The target is a BD-FAE-like domain-containing protein from Alphaproteobacteria.

Target sequence: MTELCEETWIAKGDVVADFDAAYDNRAAVADAAAFGPRWQADATAFRERCREEGRAEIGIPYGSGSRERYDLFRPASEARGLVVFIHGGYWKSQDVENFSHFAGGPLACGYAVALPEYTLCPETTIPNITREIGTCLDHVAERVSGPIRLSGHSAGGHLATRMLCTDAPIAESTAKRVDRVVSISGLHDLRPIMRTAMNDVLGLDLQTARAESPALLEPRPGAELVCVVGANELPELRRQNALLANVWCGFGLKTRAFEVSDRHHLDVIDGLCEADSALTRLLVV

Starting minibinder: MTKEEKELEERMAKQFKEFLKDYPDDYLVKEEEVEKIVDTMYKIFKENGVEISKETLREMLAKAKNLTYLQAFYFLFFMRLEENRR

Computed backbone of the complex, before any changes:
């Protein structure tokens, strides 16, 4: 059973010397090459099962761009609310179709689950992706009633937490329904990422990085934030995890921060496949 | 994944890796190369005691696009694992 350990970041101020290495999550995973295809296979099987049961709507458009779509999975009975899972890929990679199976846990708990797709850098910018996610949330919020629980992995954790900010690009009616955000290995201060070679693709400048860093922004009151990171992830990912929970606690927001024992960047989300996992419970209980 | 499934994955990946020697890591499988992968995977599955037809492997591989050879190996392995668990 996966164990959640409360975040205990030690204030030992190690200077980051190599920003590329500090954010190279795949290099830290010995069998990284297997994860993409495994996700793809599991997602394909999951979608086929849900389609056979009449419980999947794939590729619902929320805008005119080819990636401005989302998948929606519905429970057999009336949904208790809406869970959203936003995939990662450093805003420049990944396809939503590879993550369908991570709807499995919340779906089995009676929640409808939406998985957004979004336009990728360099075809767009991170602020535009934030606007796309906001548009997606407003669209799906009209199709599923009840509380909204946002989640995301890595860059998706950034996008999920960005939606809880006071300046988030979502309708007030949607914002009021968001009562919890679970950021999984999320990126909450984008300024260090400017210092990586990835920025040749992302195009962040300091103004944009500051405007898109939840850690430098104010949250809406009334929601809860949960930040989760694998205990075996890179130090910068663990620092990013603790950072947001710490900052937003100071605005009076209920925050929790956890490390997941024996998990790395790519397997930390595995619990979302199961109804009774610790990770799914953080989202649906 | 069970311990047995992990051991099988590692063993088969090693066998498939010998097939990969002539391809860059980022080389995408071409449509005309699909049968080559199917034949190789069929042989490797059979050598490891796993029954699956070439026709089933073709159908599985058709469900994905833009795979490198290593990714195609893992995709087919995990698709077979999912079929077995149904």
């Amino acid at each position: 059973m996966t164990e959640l350990c409360e975040e205990t970041w030690i204030a030992k101020g190690d200077v980051v010397a190599d920003f590329d290495a500090a954010y190279d999550n795949r290099a830290a995973v010995a069998d990284a090459a297997a994860f993409g295809p495994r996700w793809q296979a599991d997602a394909t099987a999951f979608r086929e099962r849900c389609r056979e049961e009449g419980r999947a709507e794939i590729g619902i458009p929320y805008g005119s761009g080819s990636r401005e779509r989302y998948d929606l999975f519905r429970p057999a009975s009336e949904a208790r609310g809406l869970v959203v899972f936003i995939h990662g890929g450093y805003w420049k990679s990944q396809d939503v179709e590879n993550f369908s199976h991570f709807a499995g846990g919340p779906l089995a708990c009676g929640y409808a689950v939406a998985l957004p797709e979004y336009t990728l850098c360099p075809e767009t910018t991170i602020p535009n992706i934030t606007r796309e996610i906001g548009t997606c949330l407003d669209h799906v919020a009209e199709r599923v009633s009840g509380p909204i629980r946002l989640s995301g992995h890595s860059a998706g954790g950034h996008l999920a937490t960005r939606m809880l900010c006071t300046d988030a690009p979502i309708a007030e009616s949607t914002a009021k329904r968001v009562d919890r955000v679970v950021s999984i290995s999320g990126l909450h201060d984008l300024r260090p990422i400017m210092r990586t070679a990835m920025n040749d693709v992302l195009g962040l400048d300091l103004q944009t990085a500051r405007a898109e860093s939840p850690a430098l922004l104010e949250p809406r009151p009334g929601a809860e934030l949960v930040c989760v990171v694998g205990a075996n992830e890179l130090p910068e990912l663990r620092r990013q995890n603790a950072l947001l929970a710490n900052v937003w606690c100071g605005f009076g927001l209920k925050t929790r921060a956890f490390e997941v024992s024996d998990r790395h960047h790519l397997d930390v989300i595995d619990g979302l496949c199961e109804a009774d996992s610790a990770l799914t419970r953080l989202l649906v209980v | 994944m069970t311990k047995e499934e992990k051991e099988l994955e590692e063993r088969m990946a090693k066998q498939f890796k010998e097939f990969l020697k002539d391809y860059p890591d980022d080389y995408l499988v071409k449509e005309e190369e699909v049968e080559k992968i199917v034949d190789t995977m069929y042989k490797i599955f059979k050598e490891n005691g796993v029954e699956i037809s070439k026709e089933t492997l073709r159908e599985m591989l058709a469900k994905a696009k833009n795979l490198t050879y290593l990714q195609a190996f893992y995709f087919l392995f995990f698709m077979r694992l999912e079929e077995n668990r149904r």

Every structure and binding outcome described here comes from computation, and none has been measured.

What does the swap E82H do in the binder's fourth helix? Predicted binding is much stronger. E82 forms a salt bridge with target R49 and rests against A45, but it also holds its negative charge close to target D42. Histidine gives up the salt bridge, keeps the A45 contact, and both lies against D42 and hydrogen bonds to it. Turning a repulsion into a polar partnership probably outweighs the lost bridge. This variant becomes the working design.

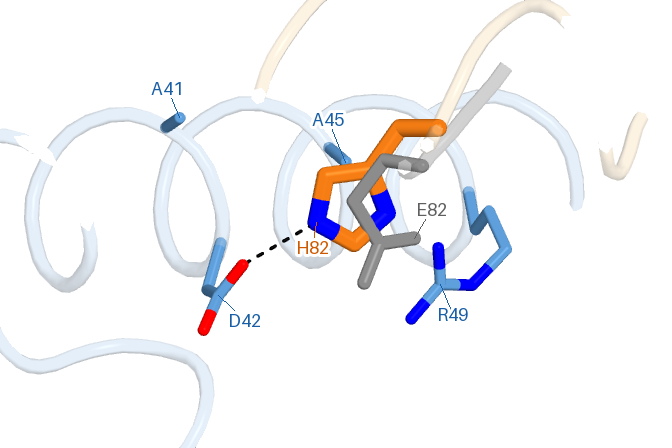
E82H beside target A41, D42, A45 and R49, with the old side chain in gray, the new one in orange and the target's residues in blue. Each close-up shows one of several predicted models, with close polar atoms joined by dashes; some don't hold up in repeat predictions, and the text doesn't count them.

How does the working design respond to L67F/R86A, both in binder loops? Predicted affinity decreases. L67 only grazes target Q40, whereas the larger phenylalanine settles against it. Position 86 has no lasting contact in this background as either arginine or alanine. These contacts do not explain the loss, and neither swap is carried forward.

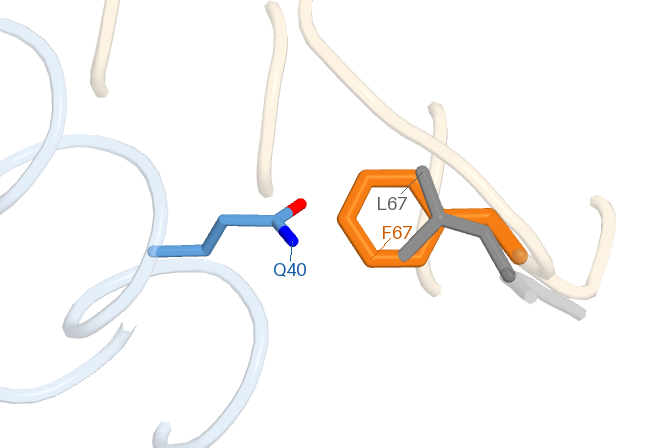
L67F next to target Q40.

What follows from K65V/F75Y, in a binder loop and the fourth helix? The modelled interface deteriorates sharply, and the binder can no longer be placed reliably. In the working design, K65 brushes target Q40, while F75 lies against Q40 and A41. Tyrosine adds a hydroxyl that may fit poorly there, and the branched valine could alter the loop. This step cannot separate the two effects, and both swaps are dropped.

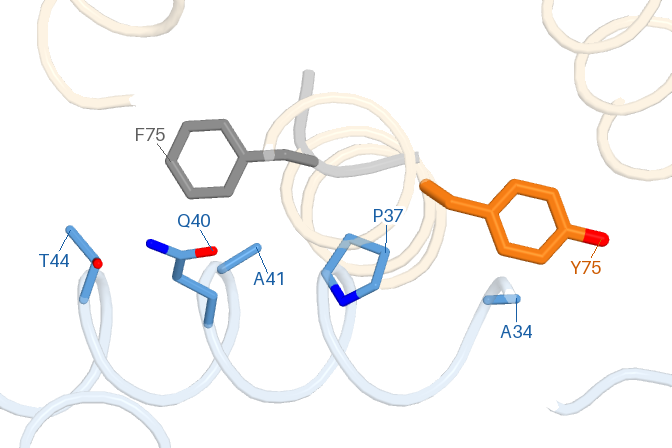
F75Y laid onto the earlier design's pose, near target P37, Q40, A41 and T44.

How does Y74W/H82L fare in the binder's fourth helix? The pair is predicted to weaken binding greatly, leaving no dependable bound arrangement. Y74 normally covers target A34 and P37, where tryptophan might be too bulky. Leucine at 82 cannot supply histidine's hydrogen bond to target D42. Either could be responsible, and the working design is unchanged.

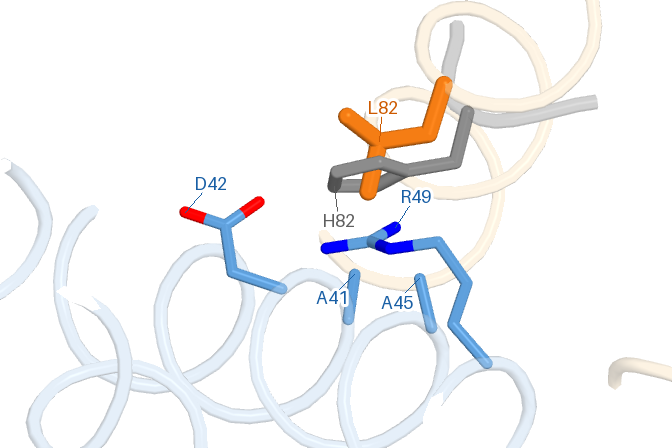
H82L laid onto the earlier design's pose, near target A41, D42, A45 and R49.

What is the effect of A64R, in the loop after the binder's third helix? The swap is computed to be unfavorable. Alanine hardly reaches target Q40. Arginine leans on Q40, forms a salt bridge with target E97 and hydrogen bonds to N98, but it also approaches the positive R47. Meanwhile, binder K63 loses its contact with target T44. The repulsion and the disturbed neighbor may cost more than the new bonds provide, so A64 stays.

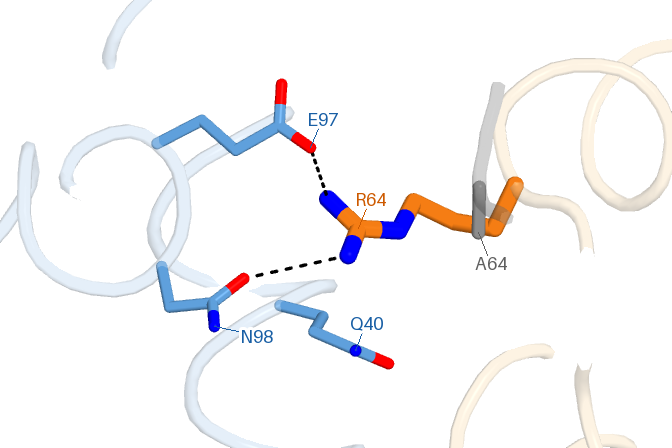
A64R with target Q40, E97 and N98.

Where does M79L/R86E, in the binder's fourth helix and at its C-terminus, lead? Predicted binding is far weaker. M79 nestles against target A41 and T44, while leucine makes only glancing contact with A41 and A45. E86 gains a salt bridge to target R49, where R86 has no stable partner. The shorter, branched leucine probably fills the site less well than flexible methionine, although this step does not isolate it. The pair is set aside.

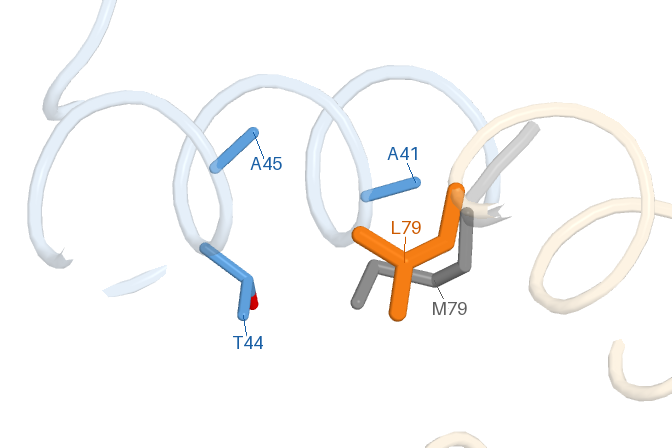
M79L near target A41, T44 and A45.

What happens with K63L in the binder's third helix? The modelled interface deteriorates. Lysine lays its chain along target T44 and E48 and forms a salt bridge with E48. Leucine retains only the T44 contact, which suggests that a hydrocarbon side chain does just part of the job. The working design keeps K63.

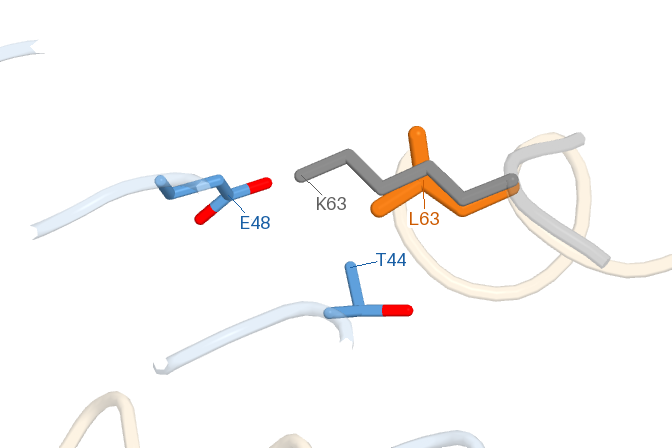
K63L beside target T44 and E48.

What does A64E do in the adjoining binder loop? Predicted affinity decreases. Glutamate turns alanine's faint contact with target Q40 into a close one with a hydrogen bond, yet binder K63 again comes away from target T44. Since arginine and glutamate share this effect despite their opposite charges, size is a plausible common cause. Alanine is retained.

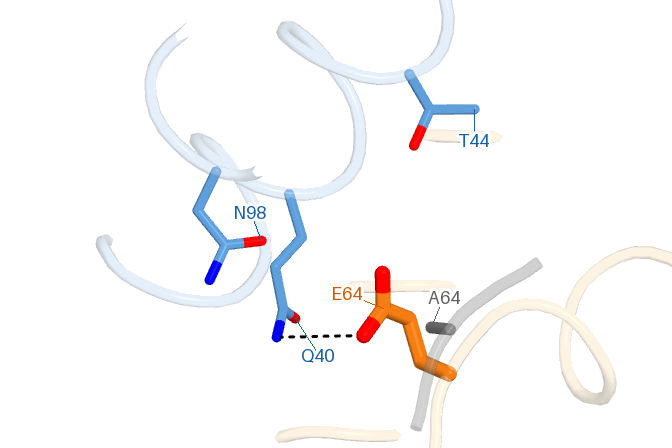
A64E near target Q40, T44 and N98.

How does K63N play out in the binder's third helix? It is predicted to weaken binding. The short, neutral asparagine loses lysine's contacts with target T44 and E48, including the salt bridge, and merely skims Q40. Polarity without reach or positive charge seems insufficient, and the swap is discarded.

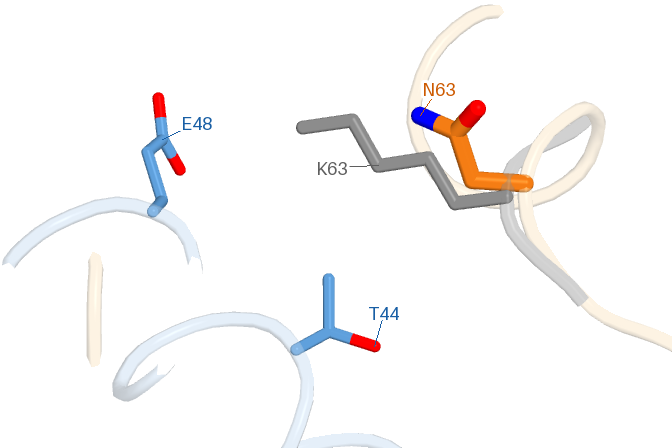
K63N with target T44 and E48.

What comes of F75Q in the binder's fourth helix? Predicted binding is much weaker, with no reliable placement on the target. Phenylalanine presents a broad, nonpolar face to target Q40 and A41, which a slimmer, polar glutamine probably cannot replace. This single swap shows that position 75 is sensitive by itself, though it does not settle whether tyrosine caused the earlier loss. F75 remains.

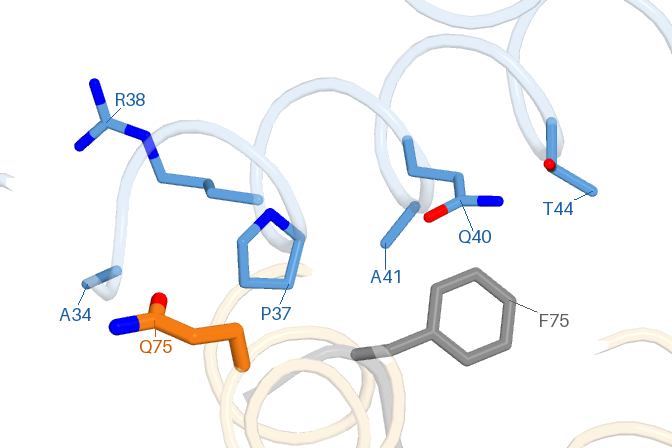
F75Q laid onto the earlier design's pose, near target P37, Q40, A41 and T44.

What about E33D/E83Y, in the binder's second and fourth helices? The modelled interface improves. Neither position holds a lasting contact with the target before or after the swaps. Elsewhere, binder K65 gains a backbone hydrogen bond to target Q40 and a salt bridge with E97. An indirect shift in the loop or the binder's seating may explain the gain, but neither swap can be credited alone. Both enter the working design.

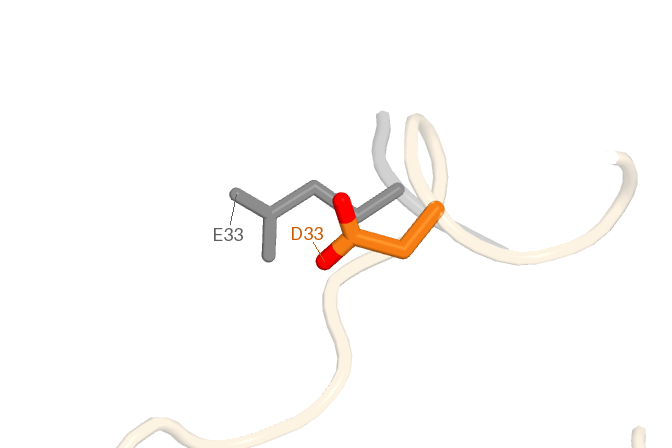
E33D, with no target residue close enough to be drawn.

How does Y74R/F78E affect the binder's fourth helix and its fit? The pair is computed to be highly unfavorable, and the bound arrangement becomes uncertain. Y74 rests on target A34 and P37, and F78 lies along R38. Glutamate could in principle pair with that arginine, but the swaps replace broad aromatic surfaces with charges that are costly to bury. That probably undermines the fit, though each swap's share is unknown. Both rings stay.

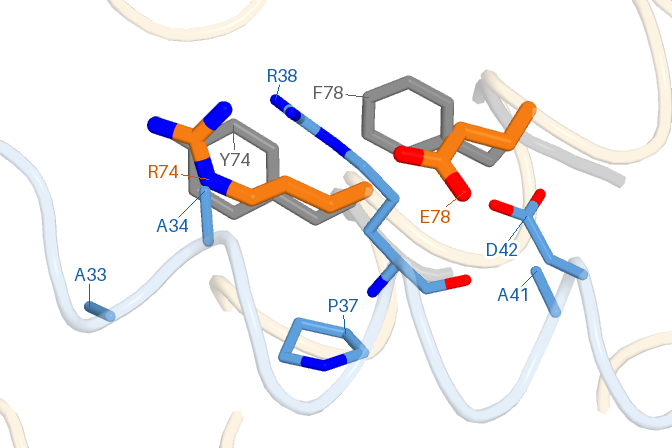
Y74R/F78E laid onto the earlier design's pose, near target A34, P37, R38 and D42.

What results from Y27G/K43E, in a binder loop and the second helix? Predicted affinity is about the same. Neither the old nor the new residues engage the target steadily, which fits the lack of effect. The working design stays as it is.

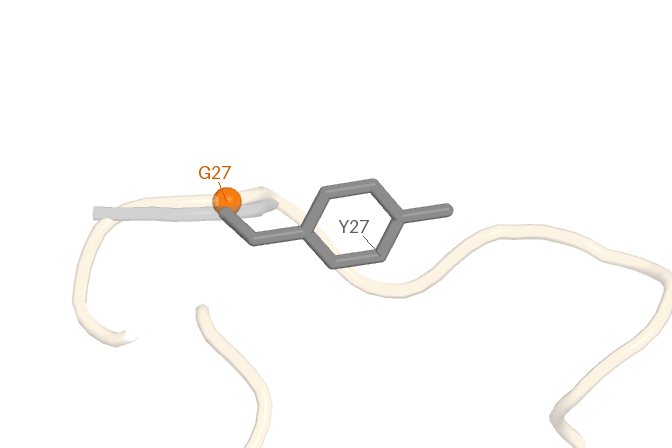
Y27G, with no target residue near enough to be shown.

What does K63E do in the binder's third helix? Predicted affinity decreases steeply. Glutamate still touches target T44, but lysine's salt bridge to E48 gives way to neighboring negative charges. The loss exceeds those with leucine and asparagine, consistent with repulsion adding to the cost of a missing attraction. Lysine is kept.

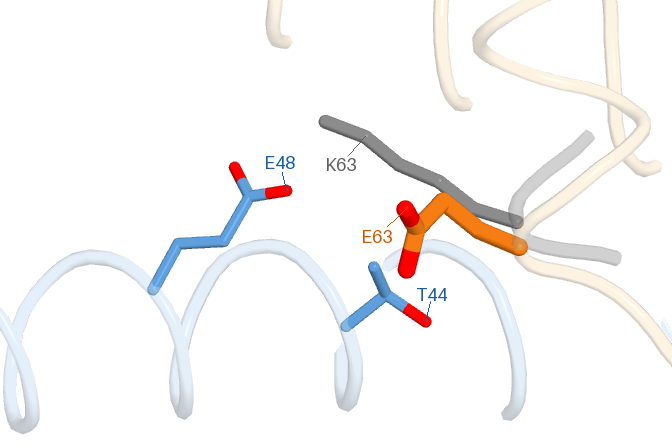
K63E beside target T44 and E48.

Does the same charge reversal matter as K36E, in the binder's second helix? Predicted binding is essentially unchanged. Neither lysine nor glutamate has a persistent target contact here, so the charge probably has little to act on. The swap is not adopted.

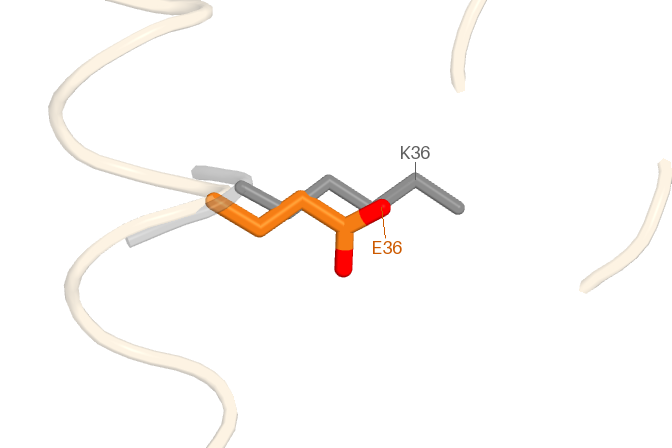
K36E, with no target residue within drawing range.

The best design overall carries E33D/E82H/E83Y. Its predicted binding is far stronger than that of the starting design, and its interface is modelled with confidence.

Final minibinder: MTKEEKELEERMAKQFKEFLKDYPDDYLVKEEDVEKIVDTMYKIFKENGVEISKETLREMLAKAKNLTYLQAFYFLFFMRLHYNRR

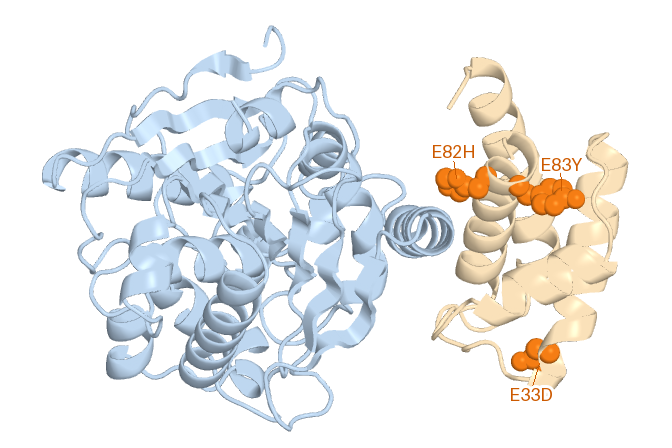
The whole final complex, with the target in pale blue, the binder in pale orange and the side chains that differ from the start as orange spheres.

The predictions favor a binder that covers the target's helical surface from A34 to E48 with a largely nonpolar helix face. Binder Q71 and Y74 meet target P37, with Y74 also covering A34. F75 lies on target Q40 and A41, F78 on R38, and M79 on A41 and T44. The aromatic rings and methionine are best retained, with the most direct evidence for F75, since the others change only in paired swaps.

Around that face, the predictions favor partners for the target's acids: histidine at binder position 82 for D42, lysine at 63 for E48, and lysine at 65 for E97, with its backbone bonding to Q40. Binder position 64 appears to need a small side chain. They disfavor negative charge beside target D42 or E48, polar or charged replacements for the aromatic rings, and added contacts that disturb those a neighbor already makes.